The binder covers a patch of β-strands on a GBS Bsp-like repeat-containing protein from Streptococcus, together with a short loop made of a tyrosine and a serine. The patch offers aromatic rings to pack against, backbone groups for hydrogen bonds, and charged side chains from two arginines and a glutamate. All structures and binding effects here are inferred by computation, not observed.

Target sequence: SDGSLQGVTGTTTKVEEPKYSVTGTIHIENKTSQGFDVLITNVSDSNGISRVKVPIWTENSGQDDIIWYDASKQNDGNYKVTVNISKHKNESGEYNIHLYYIEPNGKIRGVSGTKTIVVAPSSARESIPSQGVYTFKKEVEVKNSPTMTAKTEFTFARGERIRYDKVLDADHHQWISYVSYSGTRRYIPIATLTSEETPKPVQVTGTIHIENKTS

Starting minibinder, 65 residues: MLTREEAAKLADAVLATPPKKYSEAFRDGFIRYLVKKNARDAEKAFKKFMKIAERQPSGGEPDLN

In silico complex, binder last:
């Protein structure tokens, strides 16, 4: 590459002012089945910022549930929005998050965007007999071993019923199982066990102490 | 029209292939399938029957529809 030097005679040391610059980084935090926080860092607009707006909507309904949140400025200069899915028709699935700045003259600047997925709350372990007939509440994947990474051999549709002879926990899921007429043991995940049920009630010992309400 | 006796001979030719052993219930189901479909190509019919059999639970009459 050419290593030419800047001329010393320029006498006008060129200090390149950014002609226009805008930054903002979106982080999704504290995500649960009920919502999430949007944290915005590196917030800067060379024209100034009057307000930080964060339009959020679900992919399932297009933009019919769009809300333009006003982000709250934090003590460290970051901005935050707290999202509860109740404001978005309690929808799970894909959420779109965009970032806009309102400049002091009223001009609206698009900055960035991201997506996140809100997973529907896992049902607790279903209370079902160790064998019986199960009616599927949604399309389910049928596998030859009780792991979520196992190949899906086929699916059953919502409303289909099958006779099963085994129920088990594996790979953070509750499964039912049956032997097919051709002799293959099939496994079907029917519930996600997103946190293992503690085998004993944990009294709030070791709580953050801000929650000393059980006393 | 394929009789049950003819279907049994066709089924046994297919099912006799080692190393597989099939239950009497499986054999009977396949015979009934051959009769219901009037199927003389037993190897082709076996492939179709197997697609039914691989999905449905054992311990009852398979749904041949």

Below, residues numbered up to 65 are the binder's and those above 100 are the target's. At the start, binder F26, F49, A53, S58 and P62 gather around target Y181, while the end of the third helix and the following loop lie against the strands. Each variant is compared with its parent, the best design so far.

Problem. Does the variant with A to S at position 25 hold on to the target more tightly?

Solution. Seemingly not; its predicted grip stays similar. A25, in the second helix, hydrogen-bonds to target Y181 through its backbone, and serine does the same. The added hydroxyl finds no steady partner on the target, which may be why little changes. The parent is kept.

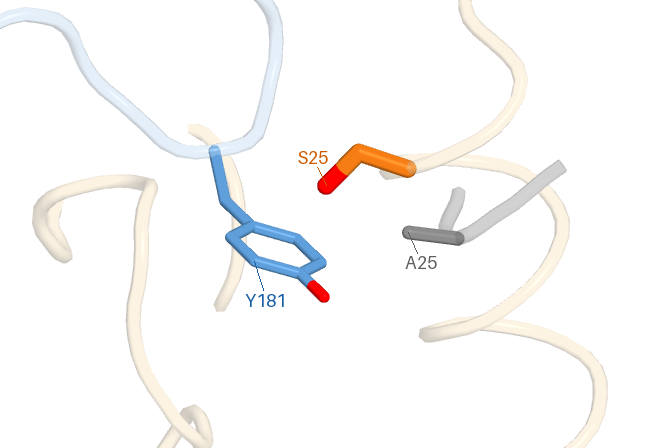
A to S at position 25 beside target Y181, with the old side chain gray, the new one orange and the target blue. Throughout, dashed lines are the polar contacts of just the one model drawn; the text follows the consensus of the predictions, so the two can differ.

Problem. Does E to H at position 54 reduce how well the binder holds the target?

Solution. Yes, the predicted hold is reduced. E54, in the third helix, makes a backbone hydrogen bond to target R186, whereas the histidine variant cannot be placed reliably. A backbone bond alone does not explain this, though an acid may suit the neighbourhood of a positive arginine. E54 stays.

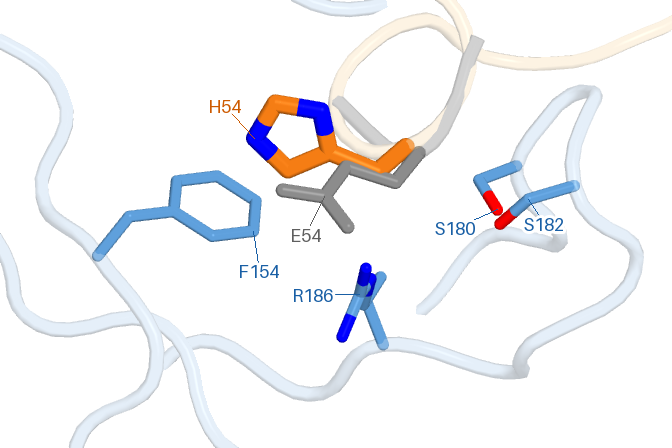
E to H at position 54, with target F154, S180, S182 and R186.

Problem. How do A to T at position 53, R to K at position 55 and S to D at position 58 alter recognition of the target?

Solution. Predicted recognition worsens greatly, and no dependable pose emerges. In the parent, A53 fits against target Y181 and S182, R55 rests on F154 and bonds to the T155 backbone, and the S58 hydroxyl bonds to the V179 backbone. Branched threonine may crowd the loop, lysine may lose arginine's bond, and charged aspartate cannot donate a hydrogen bond. The effects cannot be separated, and all three replacements are dropped.

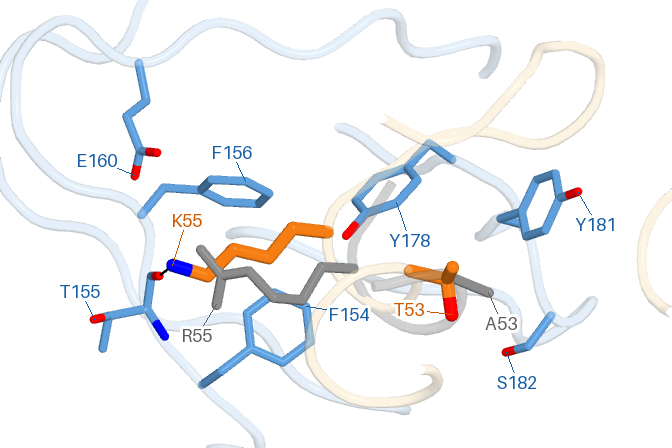
R to K at position 55 and A to T at position 53, with target residues including F154, T155, Y181 and S182.

Problem. Would P to E at position 57 disrupt binding?

Solution. Yes, predicted binding is severely disrupted. P57, in the loop after the third helix, nestles against target I162, R163 and Y178; with glutamate, the binder's placement is uncertain. Proline probably supplies both a compact nonpolar surface and a restrained backbone, neither of which a flexible acid offers. Proline is retained.

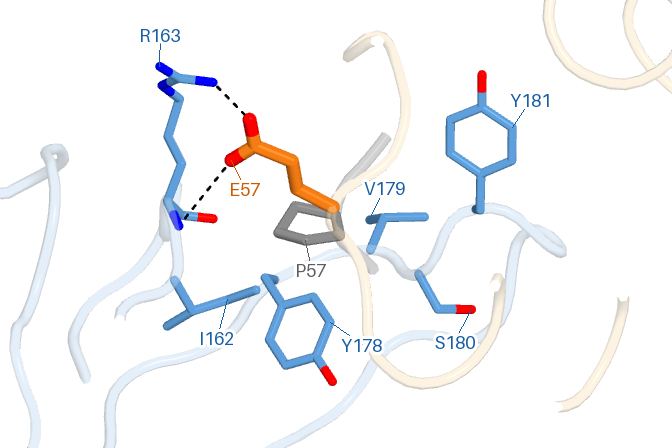
P to E at position 57, with target residues including I162, R163 and Y178.

Problem. Does the variant with A to G at position 25, F to W at position 26 and F to D at position 49 grip more tightly?

Solution. Seemingly not; its modelled grip loosens greatly, leaving no trustworthy pose. All three original residues meet target Y181, the phenylalanines packing against it from the second and third helices. Glycine may destabilise its helix, tryptophan may be too large, and aspartate puts charge into a nonpolar cluster. Any could be responsible, and none is kept.

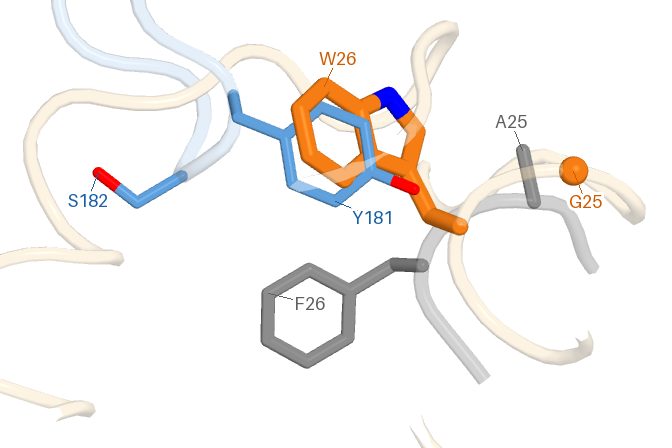
F to W at position 26 and A to G at position 25, laid onto the parent's pose near target Y181 and S182.

Problem. Do F to L at position 49, R to K at position 55 and P to V at position 57 reduce the binder's hold?

Solution. Yes, the computed hold is reduced. The original side chains lie against target Y181, F154 and the surface around R163, respectively; the new contacts cannot be assigned with confidence. Each replacement preserves charge or nonpolar character, suggesting that shape matters at one or more of these positions. The parent stands.

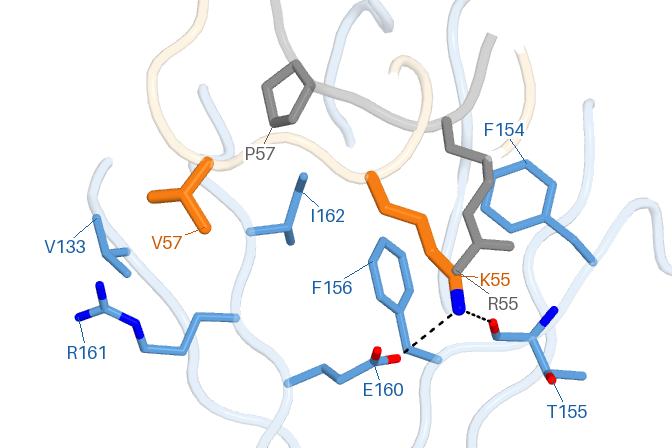
R to K at position 55 and P to V at position 57, with target residues including F154, T155 and I162.

Problem. How do R to A at position 55, S to N at position 58 and P to E at position 62 alter recognition?

Solution. Recognition is predicted to worsen sharply, with no clear binding arrangement. Alanine lacks the reach that takes R55 to target F154 and T155. Asparagine changes the hydrogen-bonding geometry near V179, and glutamate brings charge where proline touches Y181. Each is a plausible cost, and the set is discarded.

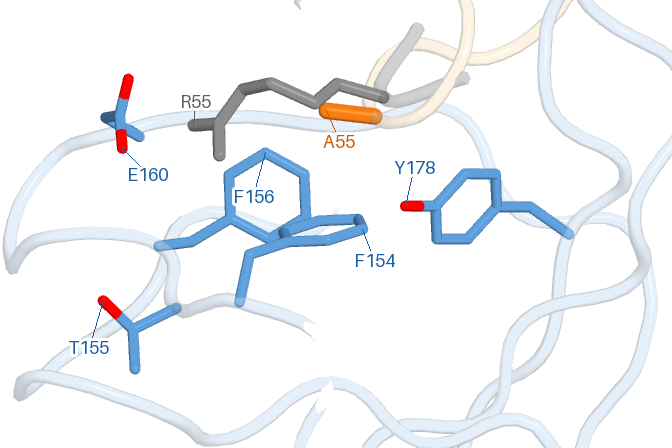
R to A at position 55, with target F154, T155, F156, E160 and Y178.

Problem. Would P to I at position 62 disrupt binding?

Solution. No, it enhances predicted binding. Both residues rest against target Y181 from the binder's last loop, but isoleucine may fit the ring better or free the backbone to adjust. M50 now meets target S182, and the backbones of E54 and G59 bond to S180 and Y181, respectively, although A53 loses its backbone bonds to Y181 and S182. This variant becomes the parent.

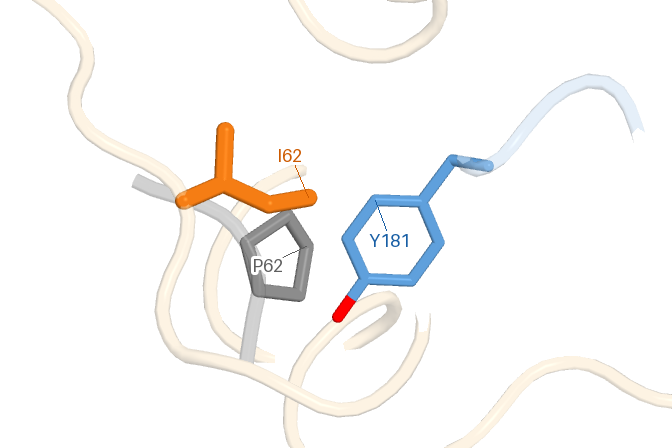
P to I at position 62, with target Y181.

Problem. Does the variant with E to D at position 54, P to R at position 57 and G to L at position 59 hold on more tightly?

Solution. Seemingly not; its predicted grip is far looser and its pose unresolved. Arginine at position 57 would put positive charge beside target R163, where proline packs. Leucine may restrict the loop where G59 bonds to Y181, while aspartate shortens the acid near R186. No single replacement can be blamed, and the parent remains.

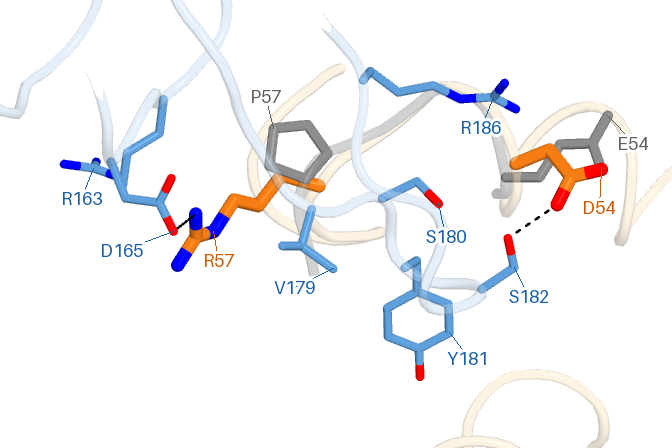
P to R at position 57 and E to D at position 54, with target residues including R163, S180 and R186.

Problem. Do E to N at position 54, R to L at position 55 and Q to F at position 56 weaken the hold?

Solution. Yes, the expected hold is much weaker, and no reliable placement is found. In the parent, this stretch hydrogen-bonds to target T155, Y178, S180, Y181 and R186, mostly through its backbone. Removing two charges and adding a bulky ring may unsettle it, and leucine's side chain cannot bond to T155. None is carried forward.

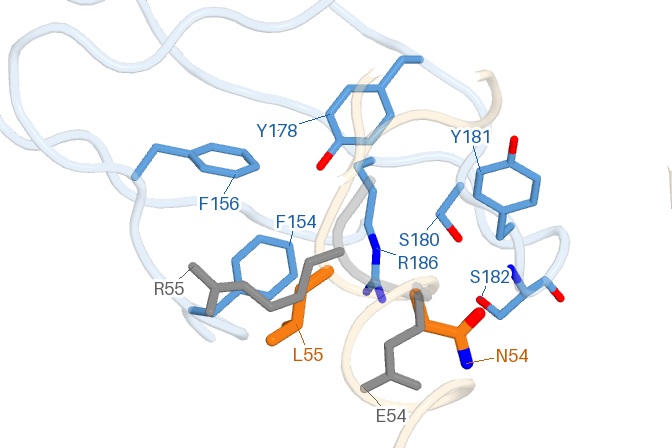
R to L at position 55 and E to N at position 54, laid onto the parent's pose, with target residues including F154, Y178 and R186.

Problem. How does M to Q at position 1 alter the way the binder recognises the target?

Solution. Predicted recognition worsens. Neither residue at this chain end makes lasting contact with the target. Elsewhere, A53 regains its backbone bonds to target Y181 and S182, while the bonds from E54 to S180 and G59 to Y181 disappear. The contacts do not explain how position 1 causes this. Methionine stays.

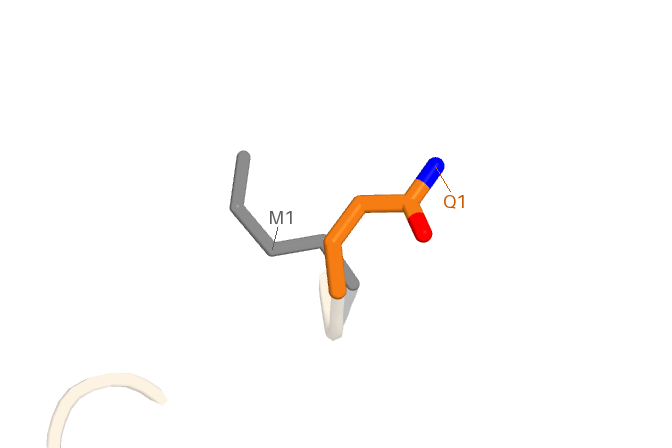
M to Q at position 1, with the parent laid onto the new pose and no target residue near enough to draw.

Problem. Would E to F at position 54, R to K at position 55 and I to K at position 62 disrupt binding?

Solution. Yes, modelled binding is disrupted. The binder adopts a different pose, in which none of these positions steadily touches the target. Their former contacts, including those with target R186, F154 and Y181, probably help set its orientation, though their shares are unknown. The parent is kept.

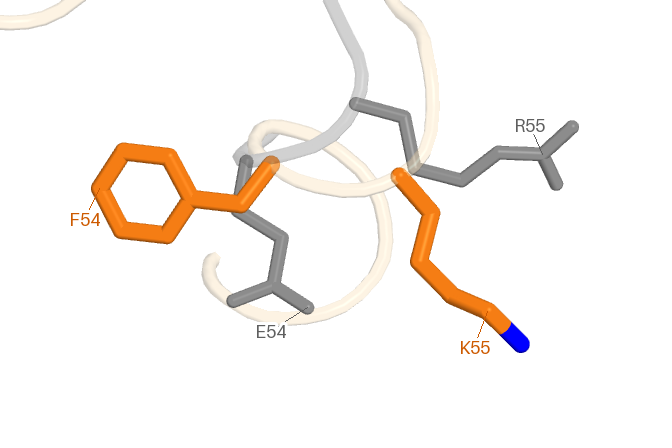
R to K at position 55 and E to F at position 54, with the parent laid onto the new pose and no target residue near enough to draw.

Problem. Does the variant with R to Y at position 27, R to K at position 55 and S to N at position 58 grip more tightly?

Solution. Seemingly not; its computed grip loosens. Position 27, in the second helix, has no steady target contact in either form. K55 still lies on target F154 but loses the bond to the T155 backbone. N58 keeps the backbone pairing with V179, yet loses serine's side-chain bond to it and the backbone bond to R163. These missing bonds may account for the decline, and the variant is set aside.

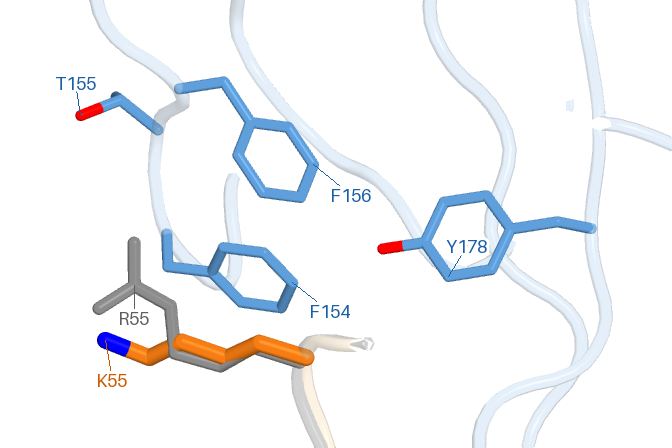
R to K at position 55, with target F154, T155, F156 and Y178.

Problem. Do A to E at position 25, E to D at position 54 and S to A at position 58 reduce the binder's hold?

Solution. No, the predicted hold becomes firmer. Where the parent's A25 only grazes target Y181, E25 packs against it and makes a backbone hydrogen bond. D54 trades glutamate's backbone bonds for a salt bridge with R186, hydrogen bonds to S182 and Y178, and contact with F154, so the shorter acid seems well placed. A58 keeps the backbone bonds to R163 and V179 without a hydroxyl. Nearby, F26, F49 and A53 gain contacts with the target loop, while G59 and G60 lose bonds to it. Credit belongs to the set, which becomes the parent.

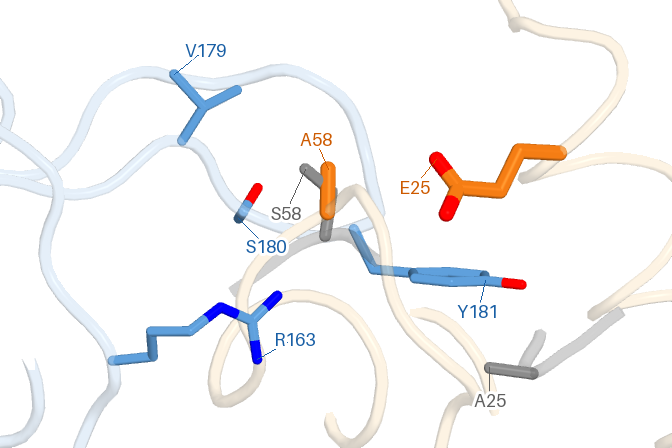
S to A at position 58 and A to E at position 25, with target R163, V179, S180 and Y181.

Problem. How does F to I at position 26 alter recognition?

Solution. Modelled recognition worsens greatly. Phenylalanine spans target Y181 and S182, whereas isoleucine reaches only Y181. E25 loses its bond to Y181, and F49 and M50 lose their packing on the target loop, despite new contacts at D54 and A58. The broad, flat ring probably organises its neighbours around that loop. F26 is retained.

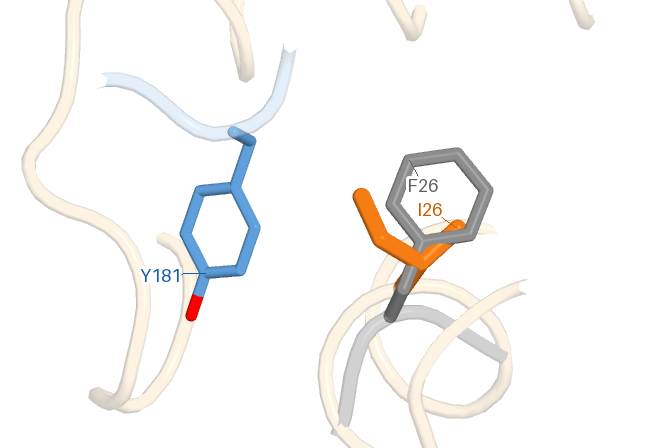
F to I at position 26 beside target Y181, with the parent laid onto the new pose.

Problem. Would G to F at position 29 disrupt binding?

Solution. Yes, predicted binding is badly disrupted. G29, in the second helix, scarcely meets target Y181. Phenylalanine does pack against it, and D54 and G59 gain contacts, but E25 loses its bond to Y181, F49 its packing there, and F26 its packing on S182. Glycine apparently leaves room that the cluster needs, so it stays.

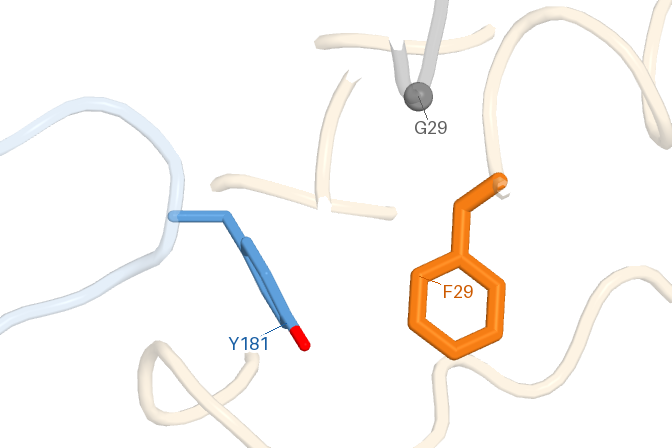
G to F at position 29, with target Y181.

Problem. Does the variant with P to L at position 18, D to K at position 28 and K to E at position 48 hold on more tightly?

Solution. Seemingly yes; its predicted grip tightens. These positions, in a loop and the second and third helices, make no steady target contact before or after. However, binder K20 now hydrogen-bonds to target T184 and the S182 backbone. Removing proline may let the K20 loop shift, or the charge reversals may adjust the helices; neither idea is tested alone. All three replacements pass into the new parent.

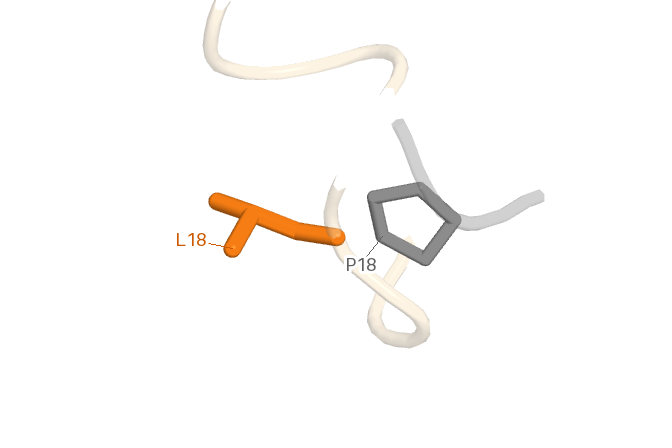
P to L at position 18, with no target residue near enough to draw.

Problem. Do K to Q at position 20, P to W at position 57 and I to Y at position 62 reduce the hold?

Solution. Yes, the predicted hold is greatly reduced, with no convincing pose. Glutamine may not reproduce lysine's bonds to target S182 and T184. Large aromatic rings may also fail to fit where P57 meets R163 and I62 meets Y181. The causes remain entangled, and the parent stands.

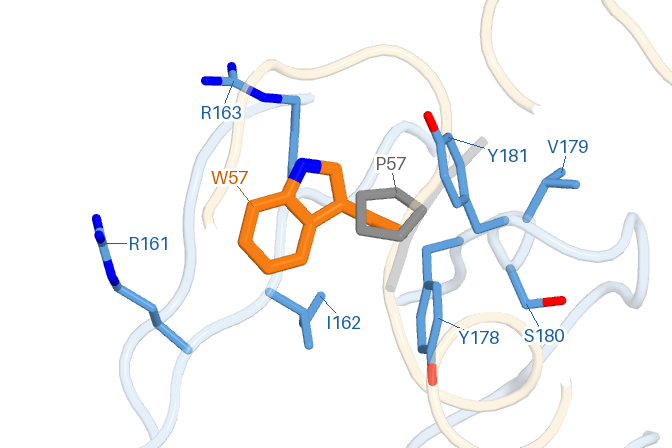
P to W at position 57, with target residues including I162, R163 and Y178.

The best design overall carries L18, E25, K28, E48, D54, A58 and I62. It is predicted to bind far better than the start, and its interface is modelled with confidence.

Final sequence: MLTREEAAKLADAVLATLPKKYSEEFRKGFIRYLVKKNARDAEKAFKEFMKIADRQPAGGEIDLN

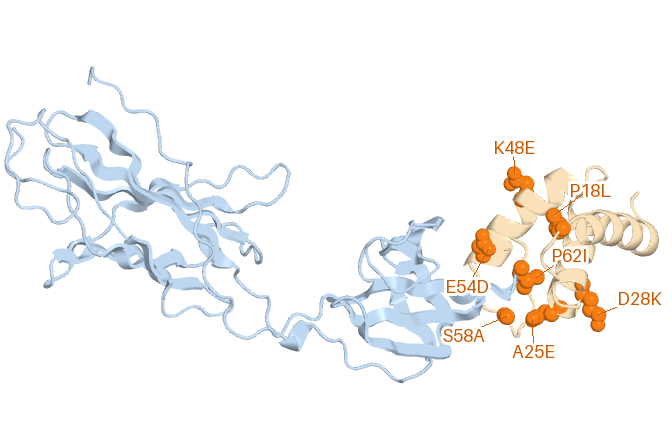
The whole final complex, with the target pale blue, the binder pale orange and side chains that differ from the start as orange spheres.

The predictions favor a binder that encloses target Y181 and S182 with mostly nonpolar side chains: phenylalanine at positions 26 and 49, methionine at 50 and isoleucine at 62, joined by E25, with small residues at 29 and 53. Around this cluster they favor a short acid at 54 for target R186, a lysine at 20 that reaches S182 and T184, and arginine at 55, which in the final design lies on F154 and F156, bonds to T155 and forms a salt bridge with E160. Along the strands, they favor backbone hydrogen bonds from positions 56 and 58, with proline between them and a small side chain at 58.

Single replacements argue most clearly against isoleucine at 26, a bulky ring at 29, histidine at 54 and glutamate at 57, and also against glutamine at the non-contacting position 1. Every variant that replaces F49 or R55 also fares worse, although always alongside other changes, so those preferences are less certain.